User: The target is a DUF1540 domain-containing protein from Bacillota, and the binder is an antibody Fv. Residues are numbered sequentially along each chain.
Target sequence: MQVKIHIIRFLYKGEFFMTKIICGVLNCYLNKDKYCCAESIDVTGDGAQSRGATNCETFAKDKGGFKSSAKTIKEQADVSCEANTCVHNEDNKCRSQTIQIHGSSVDKSEETFCTTFRLK
Starting VH and VL: VH: QVHLVQSGAEVKEPGSSVTVSCKASGGTFSNYVYSWVRQAPGQGLEWMGGISLLKDKTTSAQRFQGRVTFTADESTTTVYMDLSSLRSDDTAVYYCARGSAFKILRSGLGPVNALPSWGQGTLVTVSS VL: EIVMTQSPATLSLSSGERATLSCRASRSQGDKFAWYQQKPGQAPRLLIYDVSKLATGFSARFAGSGSGTEFTLTISSLQSEDSAIYYCQQYTAKGIFTFGQGTKVEIK

The two are predicted to dock like this:
Amino acid sequence: MQVKIHIIRFLYKGEFFMTKIICGVLNCYLNKDKYCCAESIDVTGDGAQSRGATNCETFAKDKGGFKSSAKTIKEQADVSCEANTCVHNEDNKCRSQTIQIHGSSVDKSEETFCTTFRLK
Amino acid sequence: QVHLVQSGAEVKEPGSSVTVSCKASGGTFSNYVYSWVRQAPGQGLEWMGGISLLKDKTTSAQRFQGRVTFTADESTTTVYMDLSSLRSDDTAVYYCARGSAFKILRSGLGPVNALPSWGQGTLVTVSS
Amino acid sequence: EIVMTQSPATLSLSSGERATLSCRASRSQGDKFAWYQQKPGQAPRLLIYDVSKLATGFSARFAGSGSGTEFTLTISSLQSEDSAIYYCQQYTAKGIFTFGQGTKVEIK
């Protein structure tokens, strides 16, 4: 863990770092087989003191019609994050190799949260 | 390459309301966030707010809350900005602009954190 | 609320000179930052997005850089067609755009 995190930060510091997103919010427009199809997402929660205070702002409820091209599972995505209190946050970007987003029967972004959040 | 066509110029009395329309083409209408940006003569750009079709959500800049309304008509792929209680300092060119609501690999949607597409602008003049 | 402050207000340079435009944000939004070019009588054009990515239709003479709250637009060799007003912009996750007041670039 420690060595892997250090190597990733050294090699991908800045523009090239990408994160795997495992998403339990099954009714999201962008969800396919528990993965997010977006190339980038926004996690909010400035000043969050717990995972429940974080939210996936990119969430949109799937209303029974898919209006984009066929979804493709992404290997990795760019994750922006306002939660500067999280150990994984560096300059409003997530530097974790993988994050998990959770939410059950979600109607709005405020009912989602990042379970990978860890307070500094 | 113009994907946003706005309604024509208007001259309005103080205290009245104006509706500016913006007809969108190219891409799937609901895959974009539509914003309104105005520019008073000789002044800078001022974001007024916008509408996200995927989220069924509007956002207004604080200074326009209570005076501005954003709507959309999917059947005509047209977005609208309604500004009420007009005063002389509302004289400006009103732009619609759009950016991608999300980004999927090979989607062709463009950037999500910016406004790559702009309408031609609509001059609204509020007479004294 | 984010306030974007550009400097200088006006930049007057000779053709071929290097132009440097600065933008300071009152609060960081990470890489949610863009530059726009606007010529008289025209709508703004997206020039740079995500801090440093060049938009379609612009020369590589334009380069964006910066991080945190400090951002820079550089024009490596100023051409007559670059005379315009340049606006910086930040975007929040909640869908709010904020523009700077603009920097006018003119050729002597």
No binding effect discussed here was measured; like the structures, they all come from computation.

The first candidate carries two VH mutations, N31Y in CDR-H1 and R106I in CDR-H3. In the starting design, neither N31 nor R106 holds a steady contact with the target. Is the pair a neutral change as far as predicted binding goes?

Model: No, it's predicted to be beneficial, so both mutations are carried forward and this candidate becomes the incumbent. In the model, Y31 and I106 both rest against target F66, and the backbone of VH K103 gains an H-bond to target Y29. The likely reason is that an aromatic and a greasy side chain suit the exposed ring of F66 better than the polar and charged ones they replace. The two arrived together, so neither can claim the gain alone.

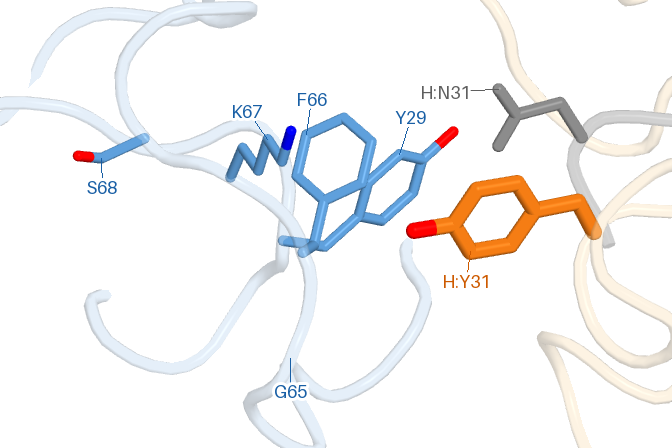
Close-up of VH N31Y, with the old side chain in gray, the new one in orange and target residues Y29, G65, F66, K67 and S68 in blue. Here and below, any dashes link polar atoms that lie close in one sampled model; a bond that most other predictions lack is treated as absent in the text.

User: Next, one mutation in each chain: VH L105I in CDR-H3 and VL A93S in CDR-L3. L105 makes only a light contact with target E39, while VL A93 sits against target D42. Would this variant be expected to bind the target less well than the incumbent?

Model: Yes, less well, by a plain margin, so the incumbent stays. VL S93 still sits against D42, but VH I105 has no steady contact, and the backbone-to-backbone H-bond between VH K103 and target E39 disappears. That lost H-bond may explain the drop, though the pairing leaves open which mutation is to blame.

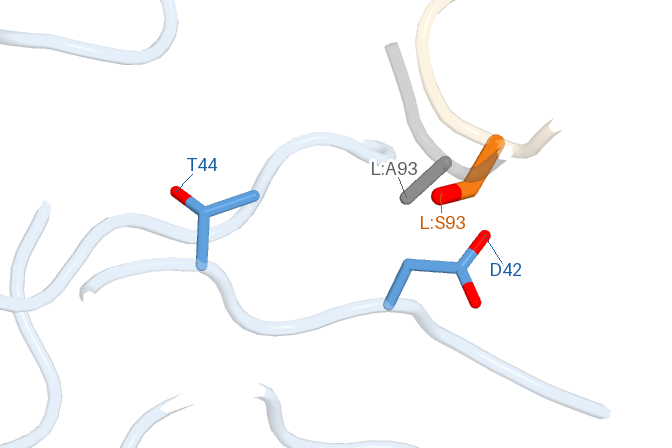
Close-up of VL A93S, with target residues D42 and T44.

User: Now two VH mutations, K55M in CDR-H2 and L105Y in CDR-H3. The K55 side chain H-bonds to the backbone of target E57 and F59 and also to target S109. L105 has just its slight touch on E39. Which better describes this candidate's predicted binding: stronger than the incumbent, or weaker?

Model: Weaker, and by a large margin; the incumbent is unchanged. The model doesn't settle on a reliable placement for this variant, so its new contacts can't be read. One plausible factor is that methionine, though long like lysine, has no charge and is a poor H-bonding partner for that polar patch. L105Y changed too, so its share is unknown.

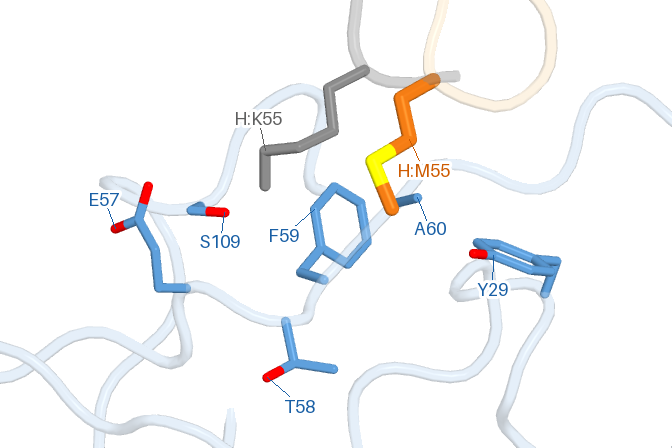
Close-up of VH K55M, with target residues Y29, E57, T58, F59, A60 and S109.

User: Take VH L53D in CDR-H2 with I106R in CDR-H3. The backbone of L53 H-bonds to target K63, and I106 lies against F66. Give me a call on the pair from the predictions: keep, cut, or indifferent?

Model: Cut; predicted binding worsens by a large margin, and the incumbent stands. D53 keeps the backbone H-bond to K63, but its neighbours suffer: K55 loses its H-bonds to the F59 backbone and to S109, and VH D56 loses its salt bridge with K63. R106 leaves F66 for slight contacts with target E39 and T72. New contacts from VH K103 and L105 to E39 don't appear to make up for this. The damage to CDR-H2 is the likeliest reason, but this pair can't show which mutation causes it.

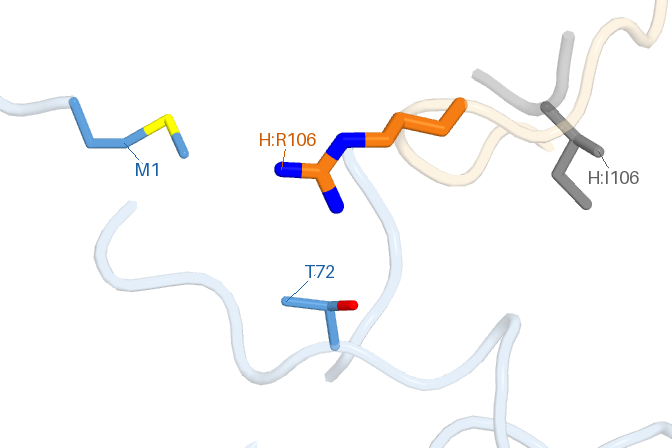
Close-up of VH I106R, with the old binder laid onto the new pose and target residues M1 and T72.

User: Here is a single mutation, VH K55A. It removes the side chain that H-bonds to the E57 and F59 backbone and to S109. Good or bad for predicted binding?

Model: Bad, and severely so; the incumbent keeps K55. Again the model gives no dependable placement, so there are no new contacts to interpret. With nothing else changed, though, the predicted loss belongs to this position. Alanine is too short and nonpolar to replace lysine's H-bonds, which is probably the heart of it.

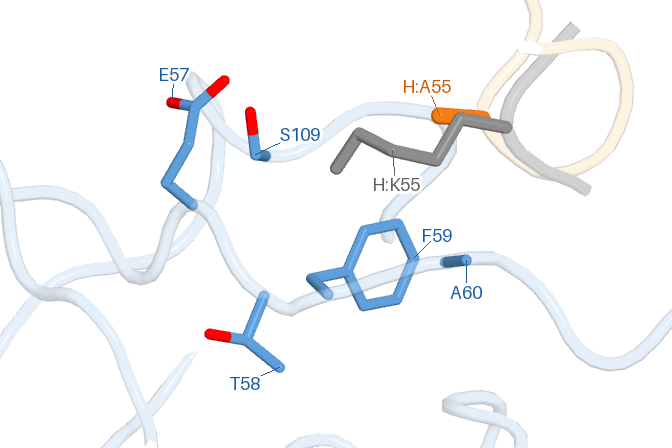
Close-up of VH K55A, with target residues E57, T58, F59, A60 and S109.

User: Back to CDR-H3, with VH I106S and S107R together. I106 rests on F66, and S107 has no steady contact with the target. What does the pair do to the predicted strength of the complex?

Model: Nothing notable; it comes out about level, and the incumbent is kept. S106 gives up F66 for a faint touch on target A70, and R107 finds no steady partner. Perhaps the I106 contact contributes little, although two mutations could also be offsetting each other.

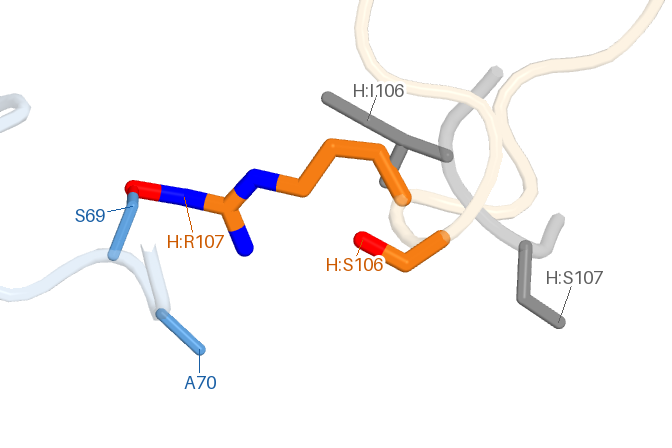
Close-up of VH I106S and S107R, with the old binder laid onto the new pose and target residues S69 and A70.

User: Staying in CDR-H3, the next candidate is VH F102G. F102 lies against two target aromatics, Y29 and F66. Is losing that ring predicted to be neutral for binding?

Model: No, it's predicted to be detrimental, by a plain margin, so F102 remains in the incumbent. G102 keeps only a marginal contact with Y29 and none with F66. Glycine has no side chain to fill the space beside those rings, which fits the weaker prediction.

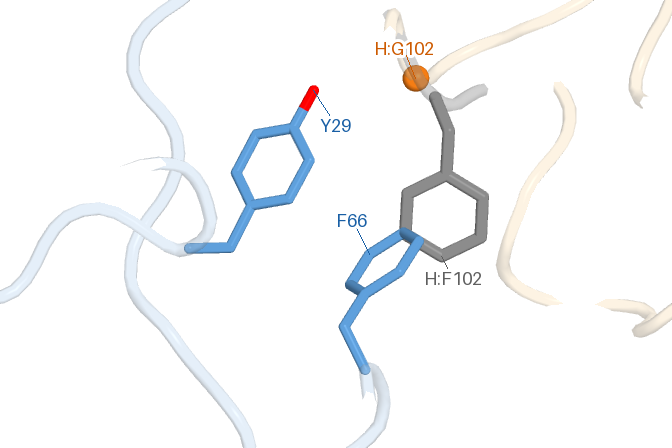
Close-up of VH F102G, with target residues Y29 and F66.

User: What about VH K55R? It keeps the positive charge at the CDR-H2 position that reaches the E57 and F59 backbone and S109. Would it be expected to bind less well than the incumbent?

Model: Yes, far less well, and the incumbent is unchanged. R55 is placed differently in the model: its side chain H-bonds to the backbone of target T58 and lies against A60, while the contacts with E57, F59 and S109 are gone. The backbone pairing between VH K103 and E39 is lost as well. Charge alone evidently doesn't satisfy this site in the predictions; arginine's bulkier, differently shaped end group is a likely reason.

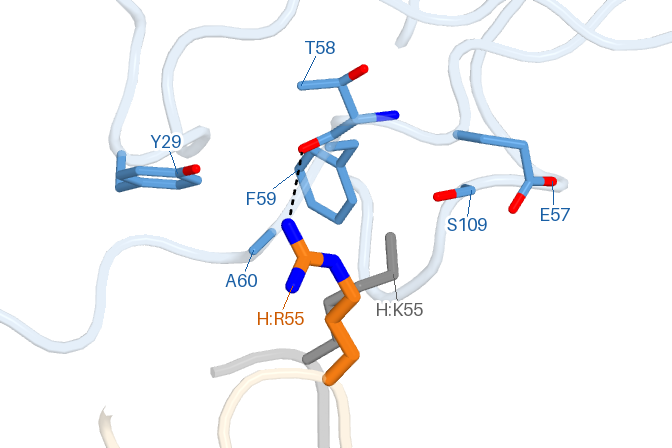
Close-up of VH K55R, with target residues Y29, E57, T58, F59, A60 and S109.

User: One more mutation at that position: VH K55P, again in place of the lysine that H-bonds to E57, F59 and S109. Is it predicted to be a stronger binder than the incumbent, or a weaker one?

Model: A weaker one, by a large margin, so K55 stays. No trustworthy placement emerges, and the new contacts are therefore unknown. Proline lacks lysine's long, charged arm, so it can't make the same H-bonds; its rigidity may also disturb the loop.

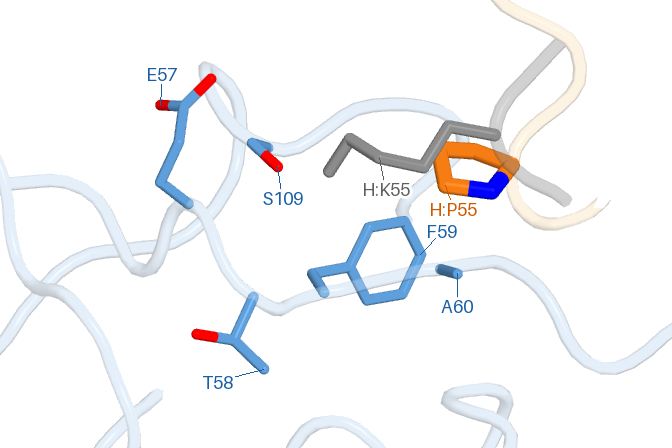
Close-up of VH K55P, with target residues E57, T58, F59, A60 and S109.

User: Now VH S30R in CDR-H1 with I106R in CDR-H3. S30 has no steady target contact, and I106 sits on F66. On predicted binding, is this keep, cut, or indifferent?

Model: Indifferent; predicted binding is flat, and the incumbent isn't replaced. R30 only grazes target G64, G65 and F66, and R106 has no steady contact. Elsewhere, VL D31 gains a contact with target K93, while VH L54 loses A60 and the K103 backbone loses its H-bond to Y29. These small gains and losses may cancel. I106R was also in the candidate with L53D that fell so far, so its flat showing here casts more suspicion on L53D, unless S30R is compensating.

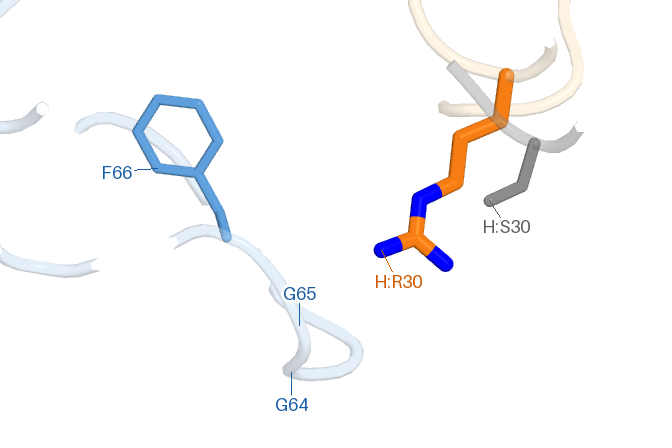
Close-up of VH S30R, with target residues G64, G65 and F66.

User: Then VH I106S on its own, which takes away the isoleucine resting on F66. Good or bad for predicted binding?

Model: Neither good nor bad; it's about level, so the incumbent keeps I106. S106 makes no steady contact with the target. Since this mutation stands alone, it suggests that the greasy contact from position 106 is dispensable, perhaps because Y31 and F102 already cover F66.

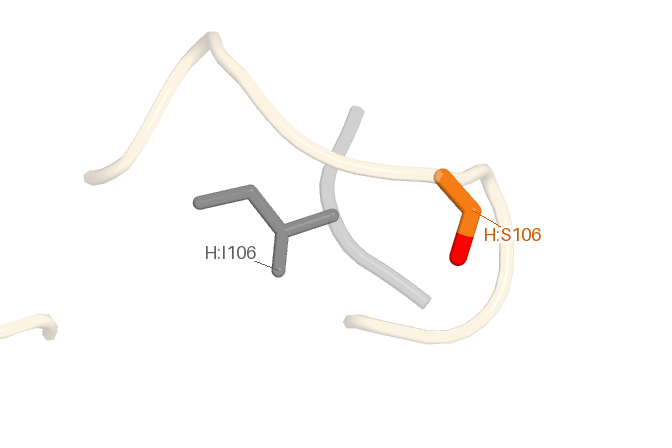
Close-up of VH I106S, with the old binder laid onto the new pose and no target residue close enough to be drawn.

User: Over to the light chain, with VL A93F in CDR-L3. The small A93 sits against target D42. What does the mutation do to the predicted strength of the complex?

Model: It strengthens it, by a plain margin, so A93F is carried forward in a new incumbent. F93 reaches a different set of target residues, S80, C81, E82 and N92, and VL S28 gains an H-bond to N92. The likely reason is size: a large aromatic ring can cover surface that alanine is too small to reach.

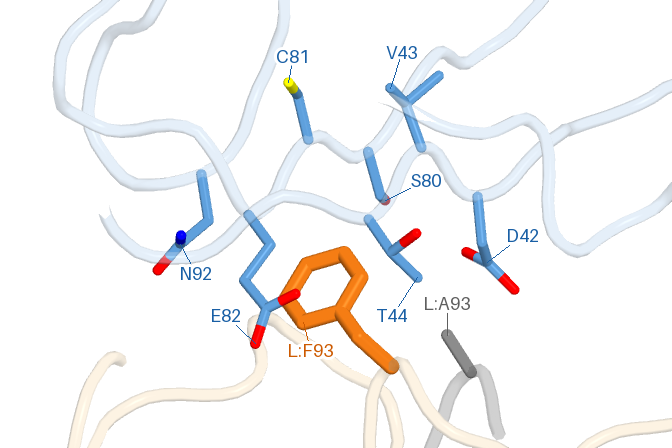
Close-up of VL A93F, with target residues D42, V43, T44, S80, C81, E82 and N92.

User: With F93 in place, the next candidate adds VL Y91R, also in CDR-L3. Y91 has no steady contact with the target. Is this mutation predicted to be neutral for binding?

Model: No, it's predicted to be beneficial, again plainly, and Y91R joins the incumbent. R91 forms a salt bridge with target D42, and VH K103 gains an H-bond to target S40. Pairing a positive side chain with an acidic residue is the simplest explanation, since the tyrosine was contributing no steady contact.

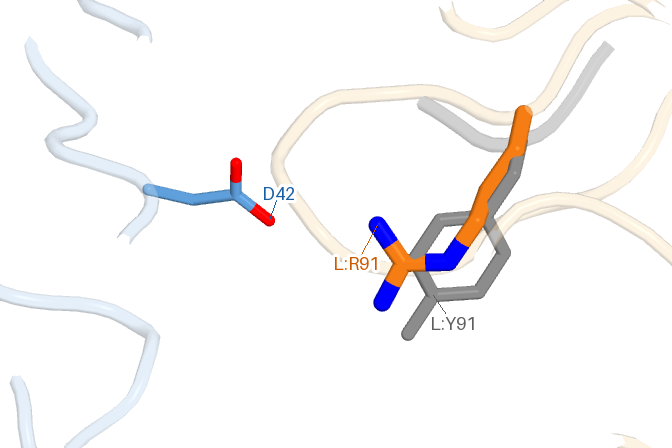
Close-up of VL Y91R, with target residue D42.

User: Next come VH I104L in CDR-H3 and VL Q29Y in CDR-L1. I104 rests on target L30 and F66, and VL Q29 only brushes N92. Would this pair be expected to bind less well than the incumbent?

Model: No, about as well, so the incumbent stays as it is. VH L104 moves to target C37 and A70, and VL Y29 makes only slight contacts with E82 and N92. VH K103 now lies against E39 but loses its H-bonds to target Y29 and S40, and VH L54 loses A60. Swapping one greasy side chain for another of similar size is a mild change, which may be why the balance holds.

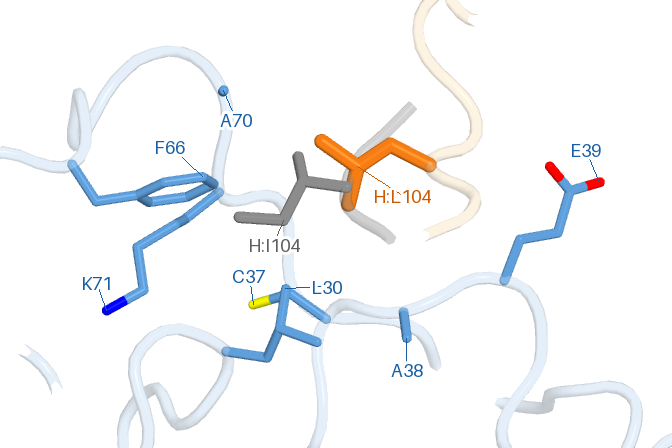
Close-up of VH I104L, with target residues L30, C37, A38, E39, F66, A70 and K71.

User: Which design is the overall best, then?

Model: The incumbent with VH N31Y and R106I plus VL A93F and Y91R. It is predicted to bind far better than the starting design, and its modelled interface is confident.
Final VH and VL: VH: QVHLVQSGAEVKEPGSSVTVSCKASGGTFSYYVYSWVRQAPGQGLEWMGGISLLKDKTTSAQRFQGRVTFTADESTTTVYMDLSSLRSDDTAVYYCARGSAFKILISGLGPVNALPSWGQGTLVTVSS VL: EIVMTQSPATLSLSSGERATLSCRASRSQGDKFAWYQQKPGQAPRLLIYDVSKLATGFSARFAGSGSGTEFTLTISSLQSEDSAIYYCQQRTFKGIFTFGQGTKVEIK

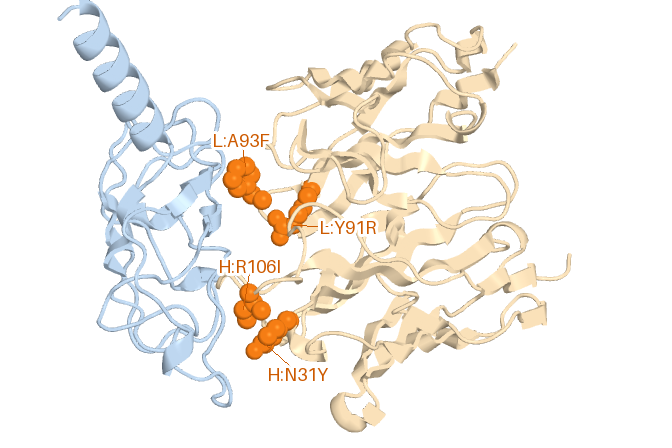
The whole final complex, with the target in pale blue, the binder in pale orange and the side chains that differ from the start as orange spheres.

User: So what does this target want from a binder?

Model: Above all, the predictions favor lysine at VH 55. Alanine, arginine and proline each did far worse there on their own, and methionine did too alongside L105Y. The site seems to need lysine's particular reach and H-bonds to the E57 and F59 backbone and S109, not merely a positive charge.

Around target Y29 and F66, they favor aromatic side chains. F102 should not be cut down to glycine. Y31 is promising, but it came in with R106I. Position 106 itself looks tolerant: serine alone was level, and arginine was level alongside S30R.

On the light chain, they favor a large aromatic at 93, over S80, C81, E82 and N92, and a positive side chain at 91 to meet the acidic D42. VL K32 and VH K103 also form salt bridges with D42 in the final model, so negative charge facing it looks like a poor choice.

Some points stay open. L53D is best avoided, though it was only tried with I106R. L105 is safest left alone, since both candidates that changed it fell, each with a second mutation. I104 may accept leucine. The salt bridges from VH D56 to K63, VH K57 to E57 and VL R27 to D46 look worth keeping on charge grounds, but no mutation tested those residues directly.